# Antibody Fv variants against the chaperone NapD

The binder covered a largely β-strand surface of NapD from *Azospirillum agricola*, along with the side of a helix. This surface mixes hydrophobic side chains with histidines and a few charged residues. All structures and binding outcomes here were computed, and none came from an assay.

Target sequence: MTATPETHISSLVIQHSPDRTEAVRAAASSIAGLDWCASENGKAVVTLVTASAGAVIDHIATLNAVPGVHTTTMVFHHYEPAD

Starting Fv: VH: QVQLVQSGAEVKKPGASVKVSCKASGYTSLFYLDSWVRQAPGQGLEWMGVIDSFGYTPYAQKLQGRVTMTTDTSTSTAYMELRSLRSDDTAVYYCARIDFDITLVWGQGTTVTVSS VL: DIQMTQSPSSLSASVGDRVTITCRASEDIFNQLSWYQQKPGKAPKLLIYAADKLQTGVPSRFSGSGSGTDFTLTISSLQPEDFATYYCQQDFNGATFGQGTKLEIK

Predicted structure:
């Protein structure tokens, strides 16, 4: 039996150095399923659409590794069967 | 300094609807996430659903089909509408908001009483 | 549907005691666990988010630990103002609250 495919929707708040906004946005935008939703003074909100919770955790680690990123916090997560 | 102020108490009959408002004051943000939580008398907290500033609105499965959450950005007000009310919907209804600063603020609560 | 089970349902303790409350999730929720304090007639107050992160303005006698399915809230030295009901909440799939733990001071 194969597992039911899932769609995971997450909202993340990235806190980063304000002068690094363009570089952080560029790095974040290279992540499949990520939308850069809002940004203000070293804080950014992104949404992620992924196939698993593990993918979200991996992307958080990728974002934390970007120079100038201080924290990446998942403020909401929801999943349901994929279409 | 951010405050969430909810609409006043409501008394409803079974089968009616209720719409509770939650106005944010002293505050504008590009991002926020509003949760609605209720608490029946003497009971624990029950999550109802969430709406973010971009319109994403997952609801608790048990309320799916009966609840609608919306926002009006021009008035900084969130709304929760619960339809087809039953006596076990009697509760205090809270709104709560998370913003860019990962700060959680609660409204004062709105008592909704459903009785025949 | 992630179930959250708190233990104990109620607890009596004295000022100065170390108090421990546990919460178990029905499935792996990673670190997506919050702790709330609620006093009668008041809205809940966030104490801990992301399992172990102390919310701004919350006294350092409160701490959280755990990951996966088993989580703990600790009050290192109970104060009179800590009389309240405590809730855990998962936010890994929607949200679900535990049933609450009523902390009574002897």
């Amino acid at each position: 039996m194969t597992a039911t495919p899932e769609t995971h929707i997450s909202s993340l708040v990235i806190q980063h150095s304000p002068d690094r906004t363009e570089a952080v946005r560029a790095a974040a935008s290279s992540i499949a399923g990520l939308d850069w939703c809002a940004s203000e003074n070293g804080k950014a909100v992104v949404t992620l659409v992924t196939a698993s919770a593990g993918a979200v955790i991996d992307h958080i680690a990728t974002l934390n590794a970007v120079p100038g990123v201080h924290t990446t916090t998942m403020v909401f997560h929801h999943y349901e069967p994929a279409d | 300094q951010v405050q969430l102020v909810q609409s006043g108490a409501e008394v409803k009959k079974p089968g009616a609807s209720v719409k509770v408002s939650c106005k944010a004051s002293g505050y504008t943000s590009l991002f926020y996430l509003d949760s609605w939580v209720r608490q029946a008398p003497g009971q624990g907290l029950e999550w109802m659903g969430v709406i973010d500033s971009f319109g994403y609105t997952p609801y608790a499965q048990k309320l799916q089909g009966r609840v609608t959450m919306t926002t009006d950005t021009s008035t900084s007000t969130a709304y929760m509408e619960l339809r087809s009310l039953r006596s076990d919907d009697t509760a205090v209804y809270y709104c709560a908001r998370i913003d860019f600063d990962i700060t959680l603020v609660w409204g004062q609560g709105t008592t909704v009483t459903v009785s025949s | 549907d992630i179930q959250m089970t708190q233990s104990p349902s109620s607890l009596s303790a004295s000022v100065g005691d170390r108090v421990t409350i546990t919460c178990r999730a029905s499935e792996d929720i990673f670190n997506q666990l919050s702790w709330y304090q609620q006093k009668p007639g008041k809205a809940p107050k966030l104490l801990i988010y992301a399992a172990d992160k102390l919310q701004t303005g919350v006294p350092s006698r409160f701490s959280g630990s755990g990951s996966g399915t088993d989580f703990t809230l600790t009050i290192s030295s109970l104060q009179p103002e800590d009389f309240a009901t405590y809730y855990c909440q998962q936010d890994f799939n929607g949200a679900t609250f535990g049933q609450g733990t009523k902390l009574e001071i002897k």

Numbering runs sequentially along each chain rather than following an antibody scheme. Each variant was built on and compared with the reference, the best design up to that point.

## 1. Heavy-chain L30V + light-chain F92W

Heavy-chain L30 grazed target A38 and E40. Light-chain F92 lay against target A53, H77 and Y79, with a backbone hydrogen bond to H77. The variant was predicted to bind about as well as the reference, which was retained. The tryptophan kept those contacts and added target M74, while the valine only brushed A38. The extra contact brought no evident benefit in this pairing.

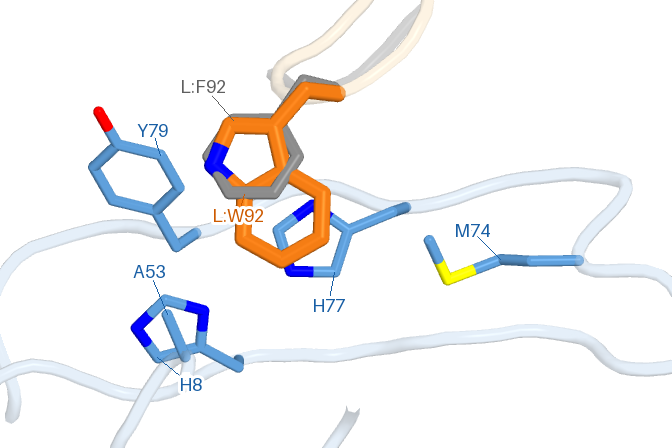
Light-chain F92W near target A53, M74, H77 and Y79, with the old side chain gray, the new one orange and target residues blue. Here and below, any dashes link polar atoms that lie close in one sampled model; the description keeps to bonds found in a majority of the models.

## 2. Heavy-chain F31L + light-chain N93F

Heavy-chain F31 covered target V45 and V75. Light-chain N93 touched target Y79 and hydrogen-bonded to its backbone. With both substitutions, the complex was predicted to be far less stable, and they were dropped. The variant could not be placed reliably, so its contacts were unknown. Losing the ring over the valines or putting a bulky ring at a polar position could each have been responsible.

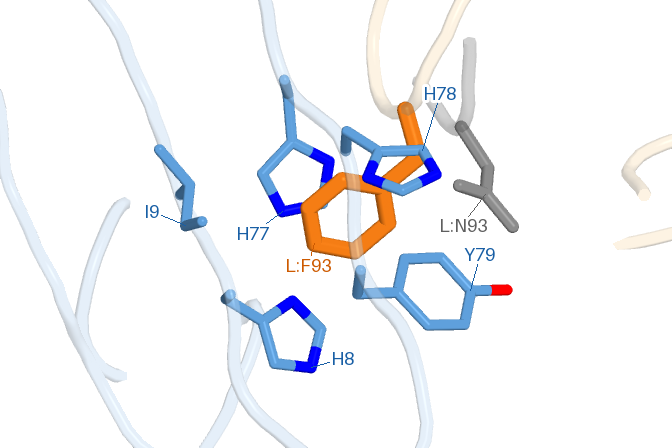
Light-chain N93F, laid onto the reference pose, near target H77, H78 and Y79.

## 3. Heavy-chain F100M + light-chain F92N

Heavy-chain F100 contacted target A38, E40, K43 and V45, and light-chain F92 met target A53, H77 and Y79. The pair was likely a wash for predicted binding and was not kept. Methionine occupied much the same site, trading target E40 for S39 and A44. Asparagine gave up the ring's packing but kept the backbone bond to target H77 and added a side-chain bond to it, perhaps compensating.

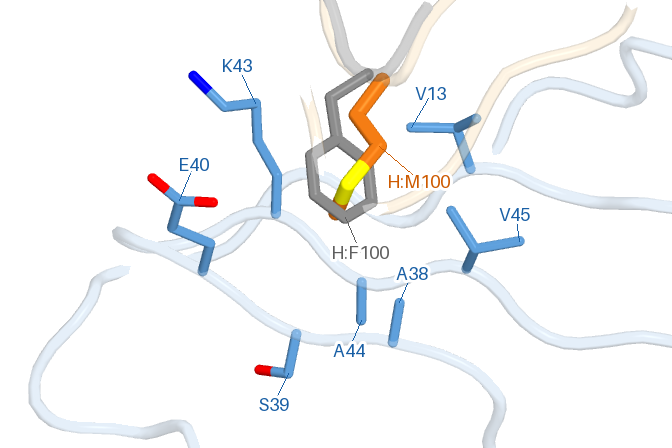
Heavy-chain F100M among target A38, S39, K43, A44 and V45.

## 4. Heavy-chain L30V + light-chain N93H

Heavy-chain L30 sat at the fringe near target A38 and E40, while light-chain N93 bonded to the backbone of target Y79. The computed binding call was essentially unchanged, and the reference stayed. Valine remained peripheral. Histidine rested against target H77 and Y79 without the backbone bond, and light-chain E27 also lost its bond to Y79. Ring packing may have offset these losses.

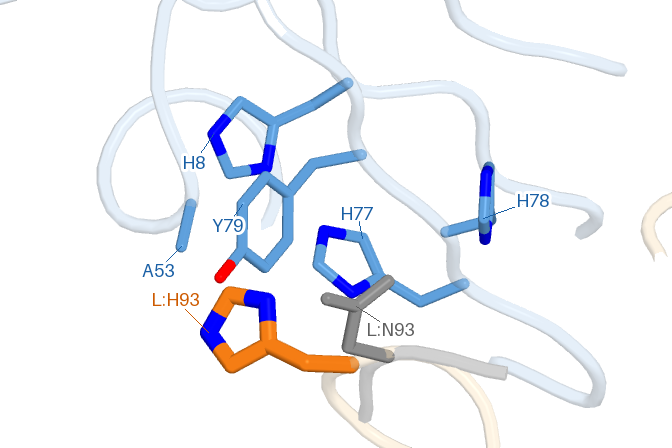
Light-chain N93H beside target H77, H78 and Y79.

## 5. Heavy-chain F31W + light-chain F92W

Heavy-chain F31 lay over target V45 and V75, and light-chain F92 against target A53, H77 and Y79. Per the model, the pair probably enhanced recognition, and it became the reference. Heavy-chain W31 extended to target V13, while light-chain W92 added target I57 and M74. The larger rings plausibly buried more hydrophobic surface. The neutral result with light-chain F92W in variant 1 hinted that heavy-chain W31 mattered, but neither substitution was tested alone.

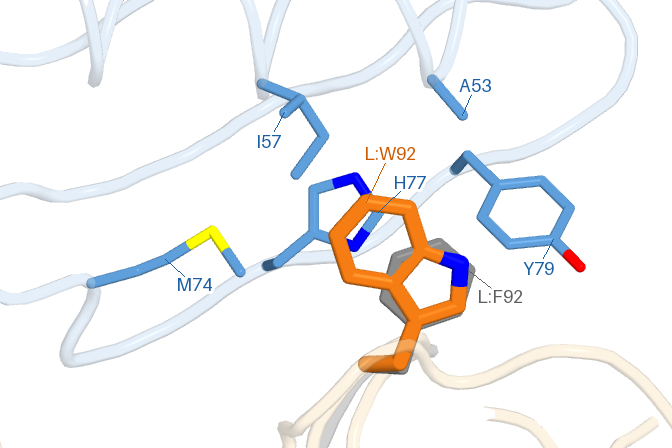
Light-chain F92W with target A53, I57, M74, H77 and Y79.

## 6. Heavy-chain F100I + I102L

Heavy-chain F100 now spanned target A38, E40, K43, A44 and V45, and heavy-chain I102 touched target V13 and T73. The variant was predicted to be a stronger binder, and both substitutions were carried forward. Isoleucine kept all but target A38, leucine kept the same partners, and heavy-chain W31 lost target V13. The contacts did not explain the gain, although these aliphatic shapes may have fitted the strands better.

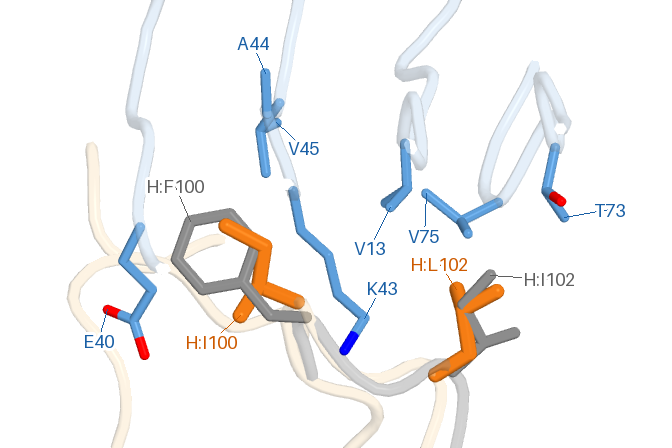
Heavy-chain F100I and I102L facing target V13, K43, A44, V45 and T73.

## 7. Heavy-chain Y56R + light-chain D91Q

Heavy-chain Y56 rested on target I9 and F76, while light-chain D91 skimmed target H77. With these substitutions, the complex was expected to be about as stable as before, so the reference stood. Arginine left the hydrophobic pair and only grazed target T47, and glutamine stayed marginal. The tyrosine's packing seemed dispensable, though a new backbone bond from heavy-chain L30 to target E40 may have masked a cost.

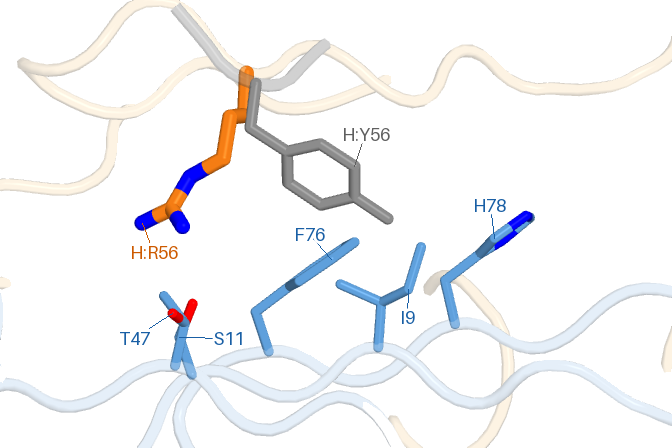
Heavy-chain Y56R near target I9, T47 and F76.

## 8. Heavy-chain Y56F

This substitution removed only the hydroxyl from the heavy-chain ring lying on target I9 and F76. It likely made no difference to predicted binding and was not adopted. Phenylalanine kept both contacts, suggesting that the hydroxyl contributed little.

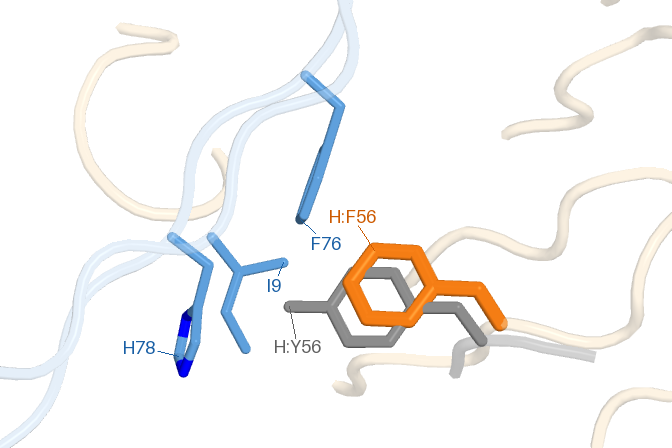
Heavy-chain Y56F beside target I9, F76 and H78.

## 9. Heavy-chain L102Y + light-chain G94N

Heavy-chain L102 contacted target V13 and T73, and light-chain G94 shared a backbone-to-backbone hydrogen bond with target H77. The computed binding call was weaker than for the reference, and the pair was discarded. Tyrosine lost target V13 and met V75 instead. Asparagine preserved the backbone bond and added packing and a hydrogen bond with target H78. A poorly fitting ring or strain from replacing glycine may have outweighed those additions.

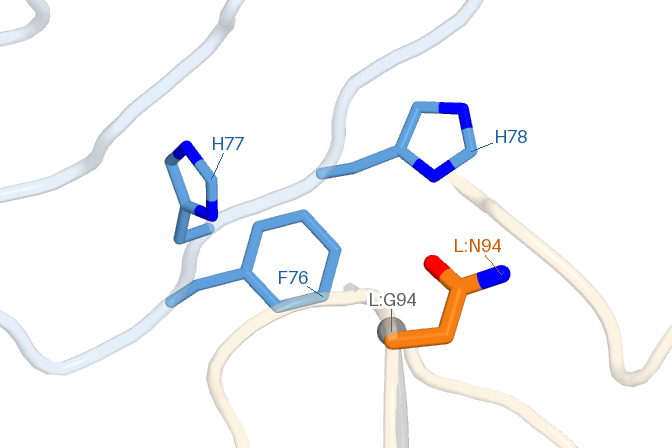
Light-chain G94N alongside target F76, H77 and H78.

## 10. Heavy-chain P58H

Heavy-chain P58 touched target F76, having lost its contact with H78 in variant 5. According to the model, histidine here probably enhanced recognition, and the variant became the reference. It reached both target F76 and H78, and heavy-chain L30 settled against target E40. The gain belonged to this single substitution, plausibly because an imidazole could pack against both target rings.

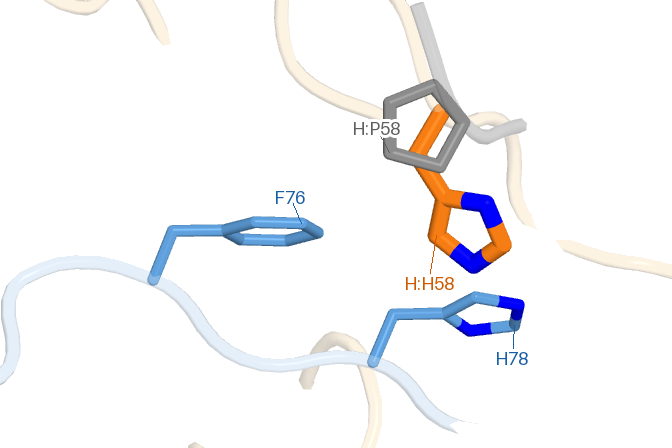
Heavy-chain P58H next to target F76 and H78.

## 11. Heavy-chain D101G + light-chain N93Q

Heavy-chain D101 formed a salt bridge with target K43, and light-chain N93 bonded to the backbone of target Y79. The variant was predicted to be about as effective a binder as the reference, which was kept. Glycine lost the bridge, while glutamine held the bond to target Y79 and added contact with H78. Either the bridge was worth little, as is common near solvent, or glutamine made up for it.

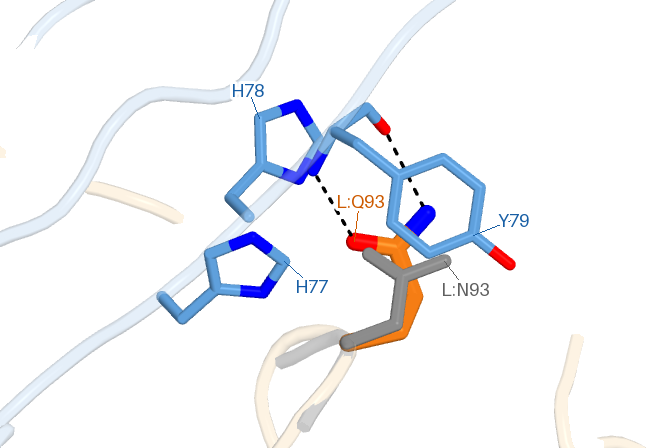
Light-chain N93Q near target H77, H78 and Y79.

## 12. Heavy-chain T103E

Heavy-chain T103 had no consistent contact with the target. With glutamate there, the modelled complex was about as stable as before, and threonine was retained. Glutamate found no partner either, probably because the position lay outside the interface.

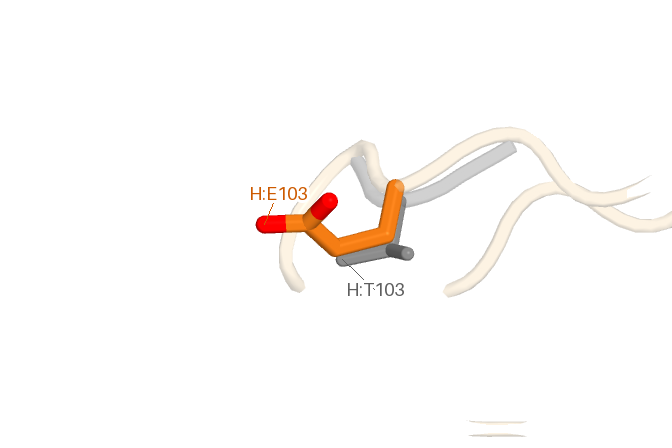
Heavy-chain T103E, with no target residue close enough to be drawn.

## 13. Heavy-chain L30M + D101E

Heavy-chain L30 leaned on target E40, and heavy-chain D101 paired with target K43. The substitutions were likely a wash in the prediction and were not taken forward. Methionine spread across target A38, S39 and E40, and glutamate preserved the salt bridge. This edge of the site appeared to accept longer side chains without rewarding them.

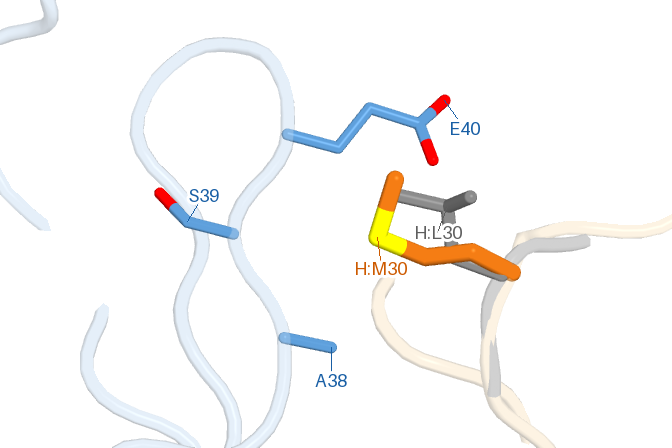
Heavy-chain L30M along target A38, S39 and E40.

## 14. Heavy-chain L33A + V50G

Heavy-chain L33 lightly touched target V75 and F76, and heavy-chain V50 sat against F76. The computed binding call was far weaker, so the reference remained. Neither smaller residue kept a stable target contact. Together they probably left a cavity beside target F76, and may also have loosened the binder's own loops.

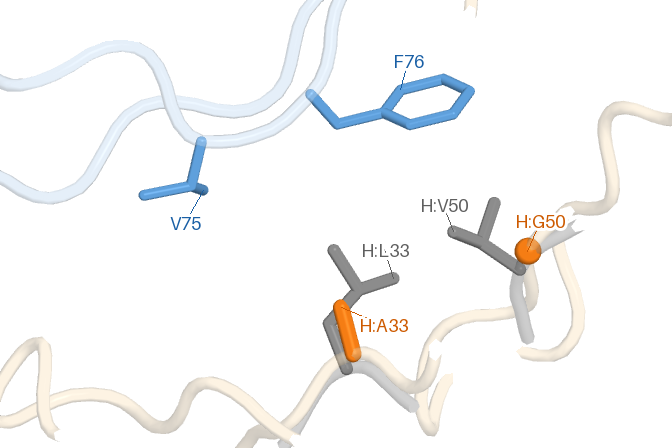
Heavy-chain L33A and V50G opposite target V75 and F76.

## 15. Heavy-chain L102W + light-chain F30V

Heavy-chain L102 lay on target V13 and T73, while light-chain F30 covered A53 and I57 on the target helix. Per the model, the pair probably impaired recognition severely, and it was rejected. Like tyrosine earlier, tryptophan lost target V13 and met V75, and valine lost target A53. An oversized side chain on the strands, reduced coverage of the helix, or both could account for this.

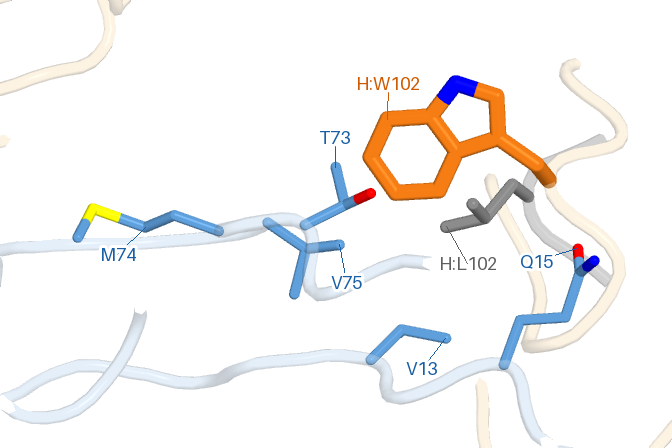
Heavy-chain L102W near target V13, T73 and V75.

## The final design

The best design was variant 10, carrying heavy-chain F31W + P58H + F100I + I102L and light-chain F92W. It was predicted to bind far better than the starting Fv, with a confidently modelled interface.

Final Fv: VH: QVQLVQSGAEVKKPGASVKVSCKASGYTSLWYLDSWVRQAPGQGLEWMGVIDSFGYTHYAQKLQGRVTMTTDTSTSTAYMELRSLRSDDTAVYYCARIDIDLTLVWGQGTTVTVSS VL: DIQMTQSPSSLSASVGDRVTITCRASEDIFNQLSWYQQKPGKAPKLLIYAADKLQTGVPSRFSGSGSGTDFTLTISSLQPEDFATYYCQQDWNGATFGQGTKLEIK

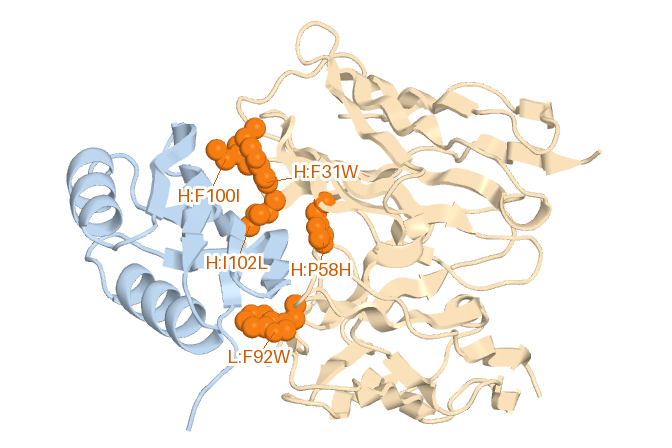
The final complex, with the target pale blue, the binder pale orange and side chains that differ from the start as orange spheres.

## What the predictions favor against NapD

The predictions favored hydrophobic coverage matched to each patch, though most evidence came from paired substitutions. Target V45 and V75 suited a large aromatic at heavy-chain 31. Medium aliphatic residues suited heavy-chain 100, over target K43 to V45, and heavy-chain 102, over target V13 and T73. Around target F76, the favored arrangement kept heavy-chain L33 and V50 and placed histidine at heavy-chain 58, the only individually demonstrated gain.

Light-chain F30 and W92 covered the target helix and M74, although position 92 also accepted asparagine in one pairing. Backbone hydrogen bonds from light-chain 92 and 94 to target H77 persisted through substitutions, and light-chain 93 accommodated polar residues beside target Y79. Heavy-chain 30, 56, 101 and 103 were permissive.

The changes to avoid were those found in variants predicted to bind more weakly: shrinking heavy-chain 33 and 50 together, aromatics at heavy-chain 102, smaller side chains at heavy-chain 31 or light-chain 30, phenylalanine at light-chain 93, and asparagine at light-chain 94. Each came with a second substitution, so its individual cost remained uncertain.